Scientist: The target is a GrpB family protein from Actinomycetes: MTPDIPAWARERAEVRPHDPQWSVRARAERTHLADLLAPWLVDGVEHVGSTAVPGLAAKPVVDLMASVTDPDAVVTGAALAEAGWSYVPPELDGRPWRRFFVKPDASGQRRAAHLHVIQAGHPRWTDQLRFRDALRGDARLAREYEDLKRRLSANSGHDREAYTEGKTAFVARVLDAAPPGRS

The starting binder is a nanobody: EVQLVESGGGLVKPGGSLRLSCAASGRTLSRDIMAWFRQAPGKEREFVSAIDGYGSTLYADSVKGRFTISRDNAKNSLYLQMNSLRAEDTAVYYCAAQRGDPSYTSESEYTYWGQGTLVTVSS

The predicted pose of the binder on its target:
């Protein structure tokens, strides 16, 4: 039996030019989440993803990542649900490294924010921040990433898998790049 | 080019065990999500289990508690230990791989596929 799917889950979000209000919303959500998650929080709450990179076009959904002692304990608590976060269970999310929540906008029709709850010490925390910071520090790299994402969005048939592999290779290269300071 | 080769399939009685292996070549897949899918005769291919480069695992409900996925990055290999096998587990089992962070259960997001190995559970 297929359950009814919320309107925001069916939304086809479109890439928008960078909106400075994304960082304003992310800061507000980080503050609220740090309070709500305080019993479990370890490394804090961070704004990640394309909306965290100034100048980078992105789908208008703010991505927040929280480092906690026990992601499953966060799920069983009521604080996130009472604050408007909808839990997406692992069977639907398909990503076992996180516990995933979506905050709909006021209309319920669109996604306003994503929350990725991650076990403290998981290497994805560091990798996500390194990727974000690399793009924040290099506008050319940010534009290359935007271009790859735009081509993936536009190519709905033929070499979509080639573009997906190209994007994945890009991320890997950024994370594997030699540290600066050998000059 | 990445190539995946499965082995370890065969005929086994209900309640028995098998261990499947998938050897990868062409590049190191230590950062890839690797997965097992299966296709029974006349059915769609379905997700069985996945493991990412950090060791996080996911299992289909139908195999939880009976199957264990593992990987050996030094050997560039993926394994599936299948215990308490049932007739419903009869299928061709495929190894798949994808770099990045796809949904682990979505077969369309995996780029590389093996040819499959047949597992038959029959009394």
């Amino acid at each position: 039996m297929t359950p009814d799917i919320p309107a925001w889950a069916r939304e086809r979000a479109e890439v928008r030019p960078h909106d400075p209000q994304w960082s304003v919303r992310a800061r507000a959500e980080r503050t609220h989440l740090a309070d709500l998650l305080a019993p479990w929080l370890v490394d804090g709450v961070e704004h990640v993803g394309s909306t965290a990179v100034p100048g980078l076009a992105a789908k208008p959904v703010v991505d927040l990542m929280a480092s906690v002692t026990d992601p499953d304990a966060v799920v069983t608590g009521a604080a996130l649900a009472e604050a408007g976060w909808s839990y997406v269970p692992p069977e639907l999310d398909g990503r076992p490294w996180r516990r995933f929540f979506v905050k709909p906008d006021a209309s319920g029709q669109r996604r306003a924010a994503h929350l990725h709850v991650i076990q403290a010490g998981h290497p994805r925390w560091t990798d996500q921040l390194r990727f974000r910071d690399a793009l924040r520090g290099d506008a050319r790299l940010a534009r290359e990433y935007e271009d790859l994402k735009r081509r993936l969005s536009a190519n709905s048939g033929h070499d979509r898998e080639a573009y997906t592999e190209g994007k994945t290779a890009f991320v890997a290269r950024v994370l594997d790049a030699a540290p600066p300071g050998r000059s | 080019e990445v190539q995946l080769v499965e082995s370890g399939g065969g005929l086994v009685k209900p309640g028995g065990s098998l261990r499947l292996s998938c050897a990868a070549s062409g590049r190191t897949l230590s950062r890839d999500i690797m997965a097992w899918f299966r296709q029974a005769p006349g059915k769609e291919r379905e997700f069985v289990s996945a493991i990412d480069g950090y060791g996080s695992t996911l299992y289909a409900d139908s195999v939880k508690g009976r199957f264990t996925i593992s990987r050996d990055n030094a050997k560039n290999s993926l394994y599936l230990q299948m215990n308490s096998l049932r007739a419903e587990d009869t299928a061709v089992y495929y190894c798949a791989a994808q770099r990045g962070d796809p949904s682990y259960t979505s077969e369309s997001e995996y780029t590389y596929w093996g040819q499959g190995t047949l597992v038959t559970v029959s009394s």

Numbering each chain sequentially, without an antibody scheme, where do they meet?

Colleague: The binder's CDR2 and CDR3 loops cover target residues Gly94 to Trp97 and a neighboring patch around Arg124, which forms salt bridges with binder Asp52 and Asp101. CDR1 and CDR3 also reach the target's Glu165, Thr168 and Asp176. All structures and effects here come from computation, not experiment.

Scientist: The starting design is our template. What happens on changing its arginine 31 to leucine and leucine 58 to proline?

Colleague: Predicted affinity falls sharply, so the template stays. Binder Arg31 pairs with target Asp176, and Leu58 rests on target Gly94 and Pro96. The substitutions remove a charge and restrict the backbone, but the variant has no reliable pose, and either could be responsible.

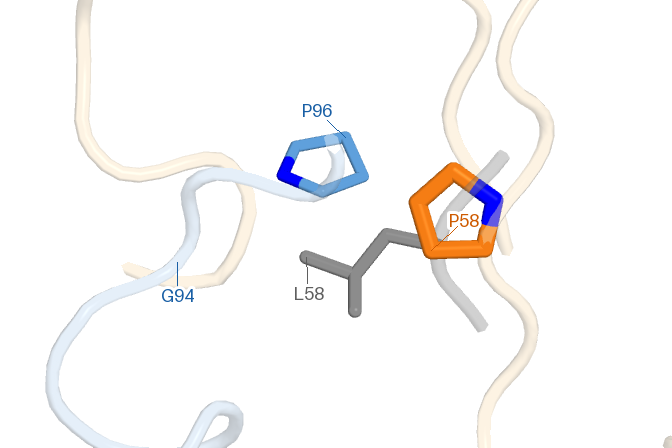
Leucine 58 to proline near target Gly94 and Pro96, with the old side chain gray, the new one orange and target residues blue. In every panel, a dashed line is a polar contact in that particular model; some don't hold up in repeat predictions, and the text doesn't count them.

Scientist: What about aspartate 101 to leucine with proline 102 to tyrosine, in CDR3?

Colleague: That pair is predicted to be very harmful. Binder Asp101 makes a backbone hydrogen bond to target Arg95 besides its salt bridge, while Pro102 only grazes the target. The variant cannot be placed with confidence. Losing the charge that complements target Arg124 is a plausible cause, though the tyrosine may contribute.

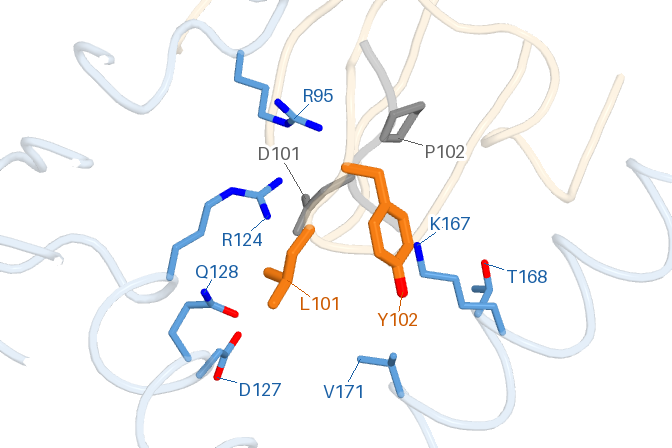
Aspartate 101 to leucine and proline 102 to tyrosine, with target Arg95, Arg124 and Thr168.

Scientist: And aspartate 101 to tyrosine with serine 103 to glutamate?

Colleague: Predicted binding is reduced, again without a dependable pose. The acid at 101 disappears, and another appears where binder Ser103 brushes target Asp93, Gly94 and Arg95. Repulsion from Asp93 is conceivable, but the two effects cannot be separated.

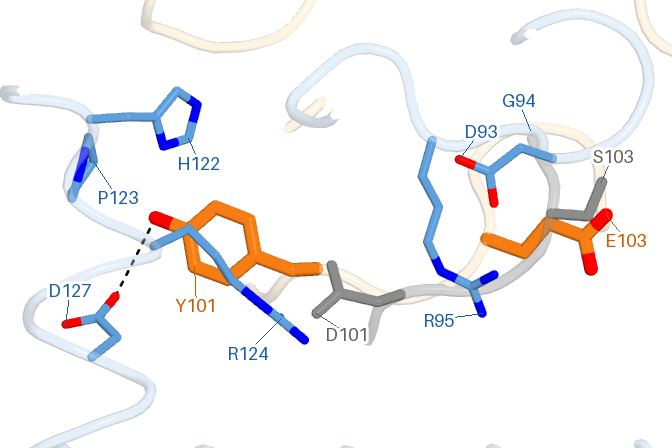
Aspartate 101 to tyrosine and serine 103 to glutamate, with target Asp93, Arg95 and Arg124.

Scientist: How does proline 102 to serine fare alone?

Colleague: Predicted affinity rises, and this variant becomes the template. Proline lightly touches target Gly94 and Arg95, serine only Arg95, and binder Arg27 loses its salt bridge to target Glu165. Those contacts don't explain the gain; perhaps a freer backbone lets CDR3 settle better.

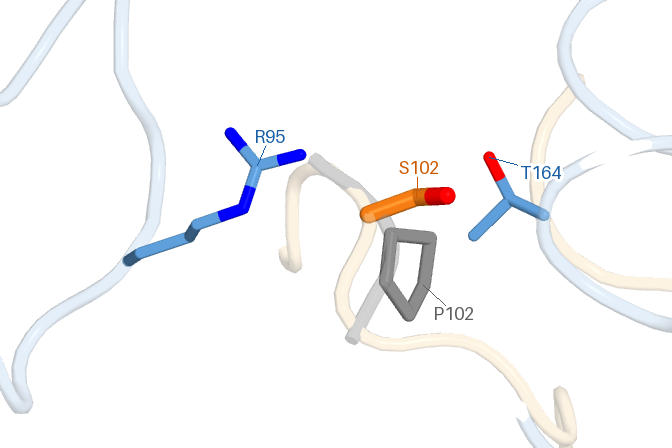
Proline 102 to serine, with target Arg95 and Thr164.

Scientist: What does glycine 100 to aspartate do?

Colleague: Predicted binding is essentially unchanged, so the template keeps glycine. Glycine skims target Thr168, while aspartate finds no lasting partner. The bridge from binder Arg27 to target Glu165 returns without evident net benefit.

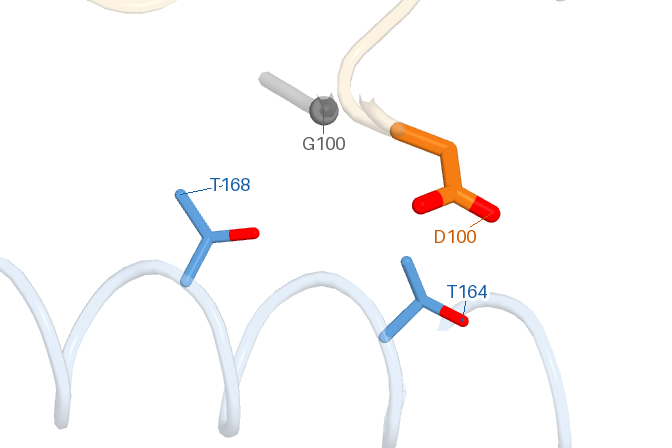
Glycine 100 to aspartate, with target Thr164 and Thr168.

Scientist: Take arginine 99 to alanine together with serine 103 to phenylalanine.

Colleague: The combination is predicted to be harmful. Both original residues touch only lightly in this template, whereas Ala99 sits against target Thr164 and Glu165, and Phe103 against target Pro96. Phe103 also bonds backbone to backbone with target Gly94. However, binder Tyr104 loses that same bond, Leu58 leaves target Pro96, and Ser56 loses its hydrogen bond to target His122. These losses may outweigh the gains, which include new salt bridges elsewhere.

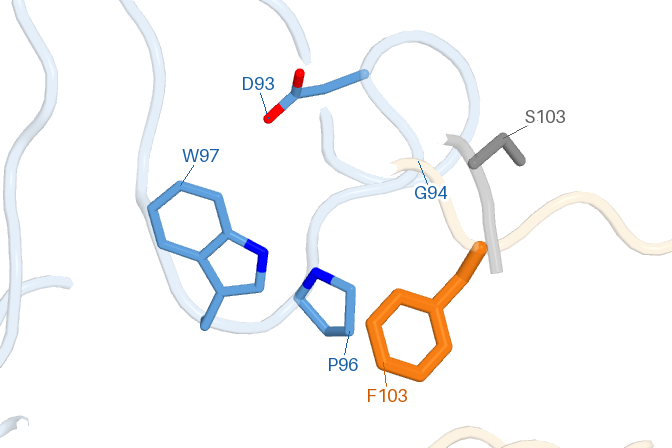
Serine 103 to phenylalanine, with target Asp93, Gly94, Pro96 and Trp97.

Scientist: What about tyrosine 54 to arginine and tyrosine 112 to serine?

Colleague: Predicted binding is greatly reduced, and no trustworthy pose emerges. In CDR2, Tyr54 lies against target His122, Pro123, Arg124 and Asp127, hydrogen bonding to the last. Binder Tyr112 hardly reaches target Glu165. Trading a well-seated ring for a positive charge beside Arg124 seems the likelier cause, although it isn't isolated.

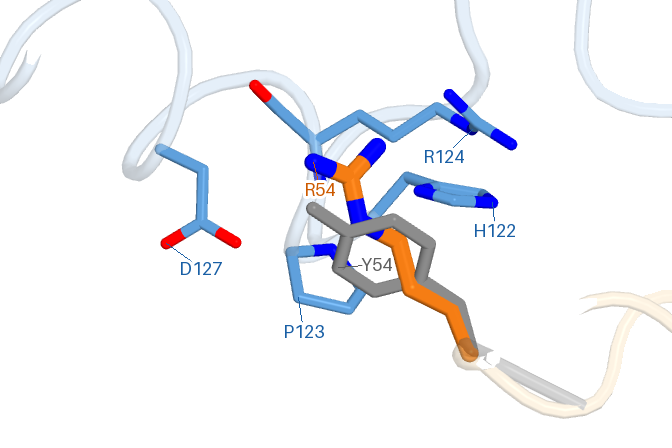
Tyrosine 54 to arginine, overlaid on the template's pose, with target His122, Pro123, Arg124 and Asp127.

Scientist: And serine 103 to asparagine?

Colleague: This is predicted to be helpful and joins the template. Where serine only brushes the surface, asparagine hydrogen bonds to the backbone of target Leu92. Its longer amide side chain apparently reaches a partner that the hydroxyl cannot.

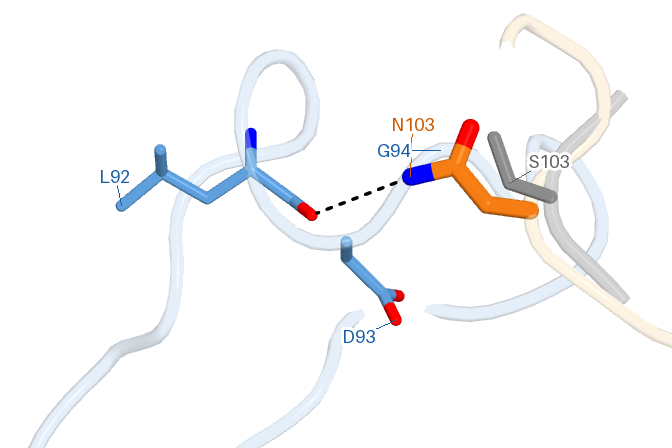
Serine 103 to asparagine, with target Leu92, Asp93 and Gly94.

Scientist: At the same position, what about asparagine 103 to lysine?

Colleague: Predicted affinity falls. Lysine keeps the bond to target Leu92 and adds packing against Asp93 and Gly94, so the contacts offer no clear explanation. Immobilizing a long, flexible side chain may cost more than it returns.

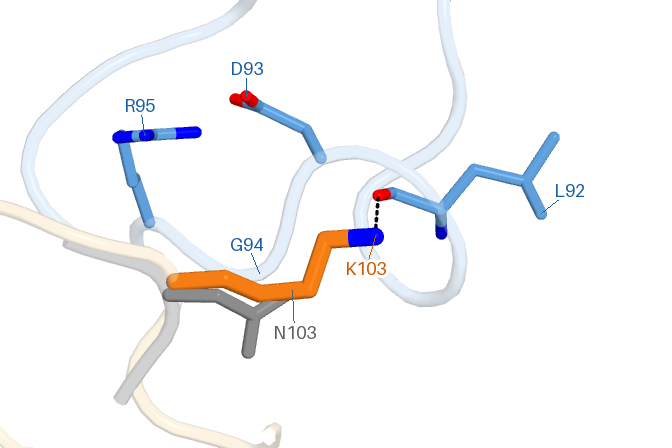
Asparagine 103 to lysine, with target Leu92 through Arg95.

Scientist: How do isoleucine 33 to valine and serine 56 to aspartate fare?

Colleague: Predicted binding is improved, and both carry forward. Neither residue at CDR1 position 33 steadily contacts the target. In CDR2, Asp56 preserves serine's hydrogen bond to target His122 and also nestles against Pro96, Trp97 and His122. That closer fit could explain the gain, though an indirect contribution from valine remains possible.

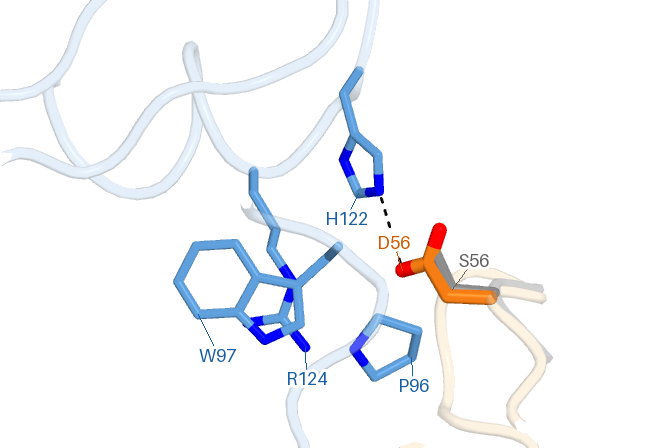
Serine 56 to aspartate, with target Pro96, Trp97, His122 and Arg124.

Scientist: What does tyrosine 104 to arginine do?

Colleague: It lowers predicted affinity. Arginine retains the backbone bond to target Gly94 and still lies along that loop. But tyrosine's hydrogen bond to target Arg124 is gone, and a positive charge now sits near both Arg95 and Arg124, which probably repel it.

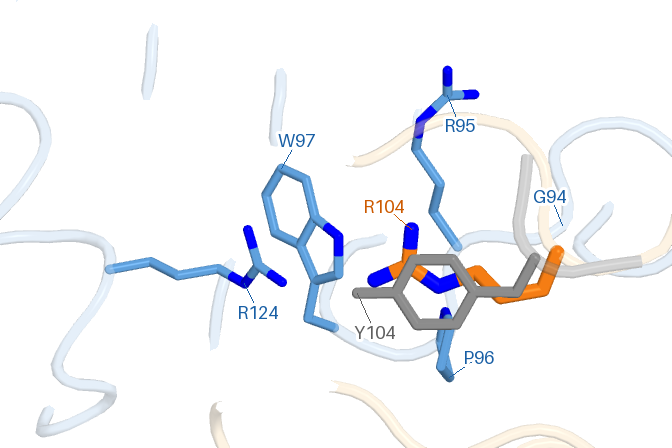
Tyrosine 104 to arginine, with target Gly94, Arg95, Pro96 and Arg124.

Scientist: And tyrosine 104 to threonine with threonine 111 to aspartate?

Colleague: Predicted binding is reduced, so neither is kept. Threonine holds target Gly94, even adding a hydrogen bond, but lacks the ring's contacts with Pro96 and Arg124. Binder Arg99 also loses packing against target Thr168, and Asp101 its bond to target Arg95. Position 111 merely shifts a glancing contact from target Glu165 to Arg160. Both variants at 104 suggest that tyrosine suits this spot.

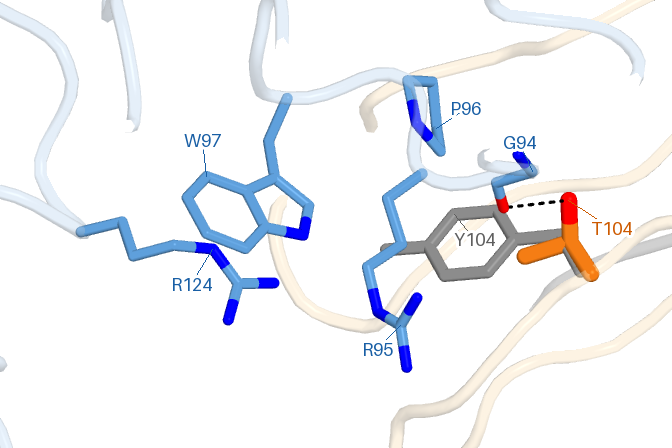
Tyrosine 104 to threonine, with target Gly94, Pro96 and Arg124.

Scientist: What about threonine 57 to methionine with threonine 111 to aspartate?

Colleague: Predicted affinity rises, and both enter the template. Position 57 grazes target Pro96 before and after, while 111 again shifts from target Glu165 toward Arg160, a plausible neighbor for an acid. The clearer change is at binder Arg99, which trades packing against target Glu165 and Thr168 for contact with Gly166 and hydrogen bonds to the backbones of Thr164 and Thr168. CDR3 may be better seated, but neither substitution can take sole credit.

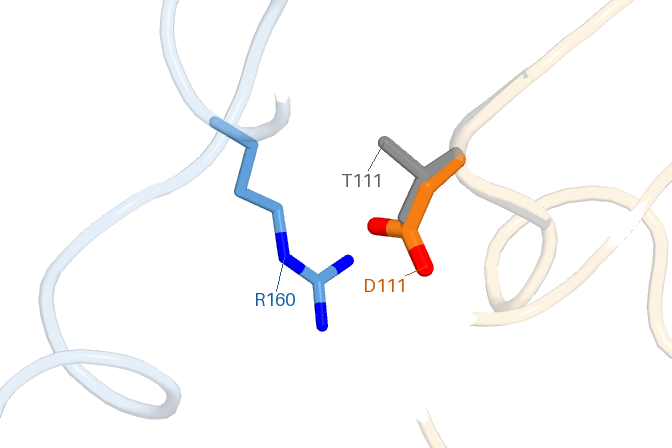
Threonine 111 to aspartate near target Arg160, with the previous binder overlaid on the new pose.

Scientist: How does asparagine 103 to leucine fare?

Colleague: It is predicted to be very harmful, leaving the pose unresolved. In this template, asparagine hydrogen bonds to the backbones of target Leu92 and Asp93. Leucine is similar in size but its side chain cannot make those bonds, which suggests that polarity matters here.

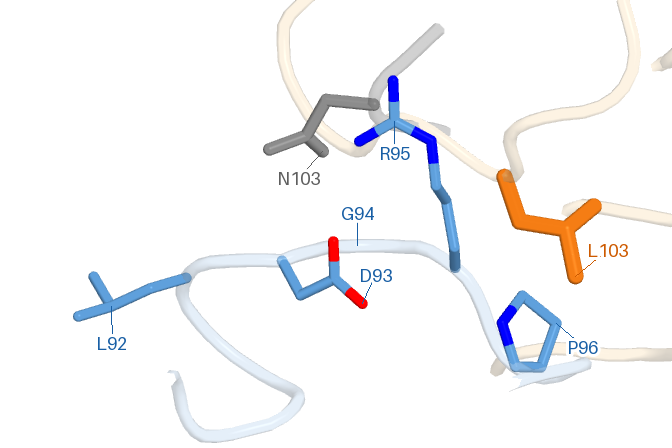
Asparagine 103 to leucine, overlaid on the template's pose, with target Leu92 through Pro96.

Scientist: And asparagine 103 to tyrosine?

Colleague: Predicted affinity falls steeply. The ring leans on target Asp93 without making asparagine's hydrogen bonds, and binder Arg99 loses its bonds to the backbones of target Thr164 and Thr168. New salt bridges, from binder Asp56 to target Arg124 and binder Glu109 to target Arg160, don't compensate. The bulky ring may displace CDR3.

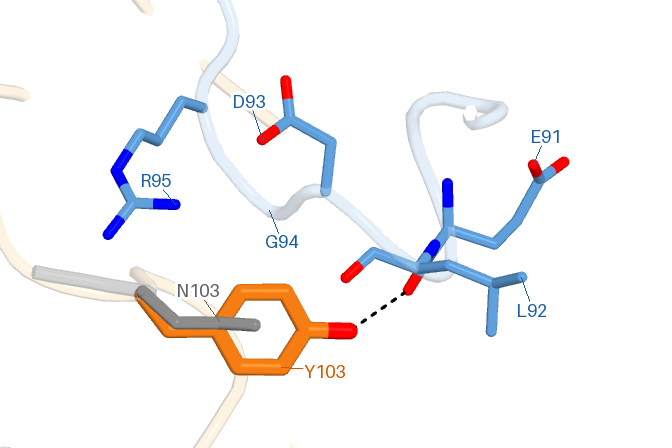
Asparagine 103 to tyrosine, with target Glu91 through Arg95.

Scientist: What does methionine 57 to glutamate do?

Colleague: It is predicted to be harmless but no real help, so methionine stays. Both residues scarcely touch target Pro96, which suggests a tolerant position at the interface's edge.

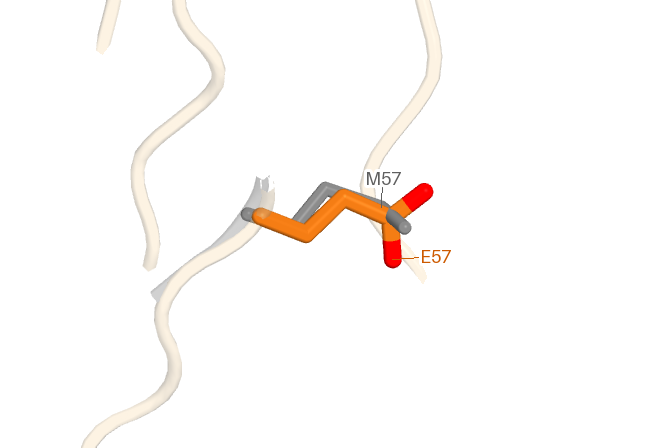
Methionine 57 to glutamate, with no target residue near enough to draw.

Scientist: And glycine 100 to serine with aspartate 101 to lysine?

Colleague: Predicted binding is reduced. Serine rests against target Thr164 instead of making glycine's backbone bond to Thr168. Lysine only brushes target Arg95, losing aspartate's bond there and its salt bridge to Arg124. Binder Arg99 also rearranges. Every replacement of Asp101 fares poorly, consistent with a need for its charge, though each comes with a second substitution.

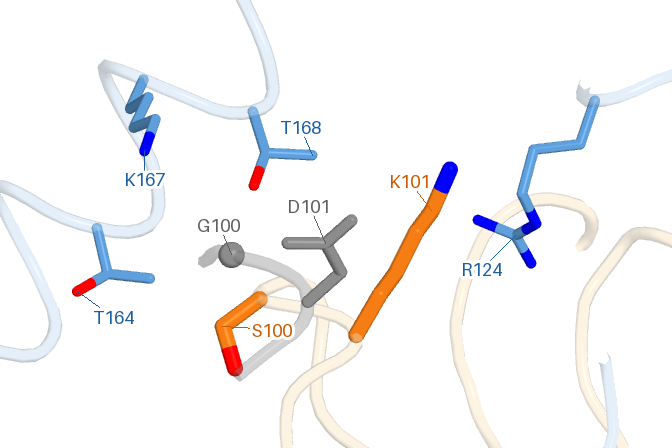
Glycine 100 to serine and aspartate 101 to lysine, with target Arg124, Thr164 and Thr168.

Scientist: Which design is best overall?

Colleague: The template carrying Val33, Asp56, Met57, Ser102, Asn103 and Asp111, whose predicted binding is greatly improved over the start, with a confidently modelled interface: EVQLVESGGGLVKPGGSLRLSCAASGRTLSRDVMAWFRQAPGKEREFVSAIDGYGDMLYADSVKGRFTISRDNAKNSLYLQMNSLRAEDTAVYYCAAQRGDSNYTSESEYDYWGQGTLVTVSS

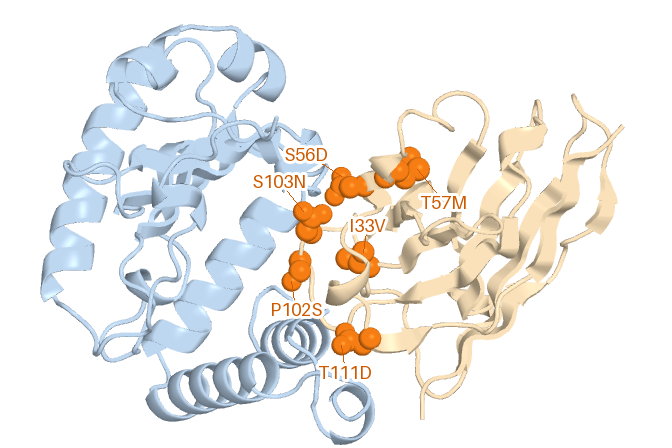
The final complex, with the target pale blue, the binder pale orange and side chains that differ from the start as orange spheres.

Scientist: So what does this target want from a binder?

Colleague: The predictions favor acids at binder positions 52 and 101, facing target Arg124, with Tyr54 and Asp56 fitted around target His122. They favor Leu58 and Tyr104 covering target Gly94 and Pro96, and a compact amide at 103 bonding to the backbone of target Leu92 and Asp93. Binder Arg99 and Gly100 hold the region around target Thr168 largely through backbone bonds, while Arg31 pairs with target Asp176. Serine is preferred to proline at 102.

The preferences at 102, 103 and 104 rest on single substitutions; the others rely mostly on contacts and paired changes. The predictions argue against positive charge near target Arg95 and Arg124, against greasy, bulky or long side chains at 103, and against gaining salt bridges at the expense of established backbone hydrogen bonds.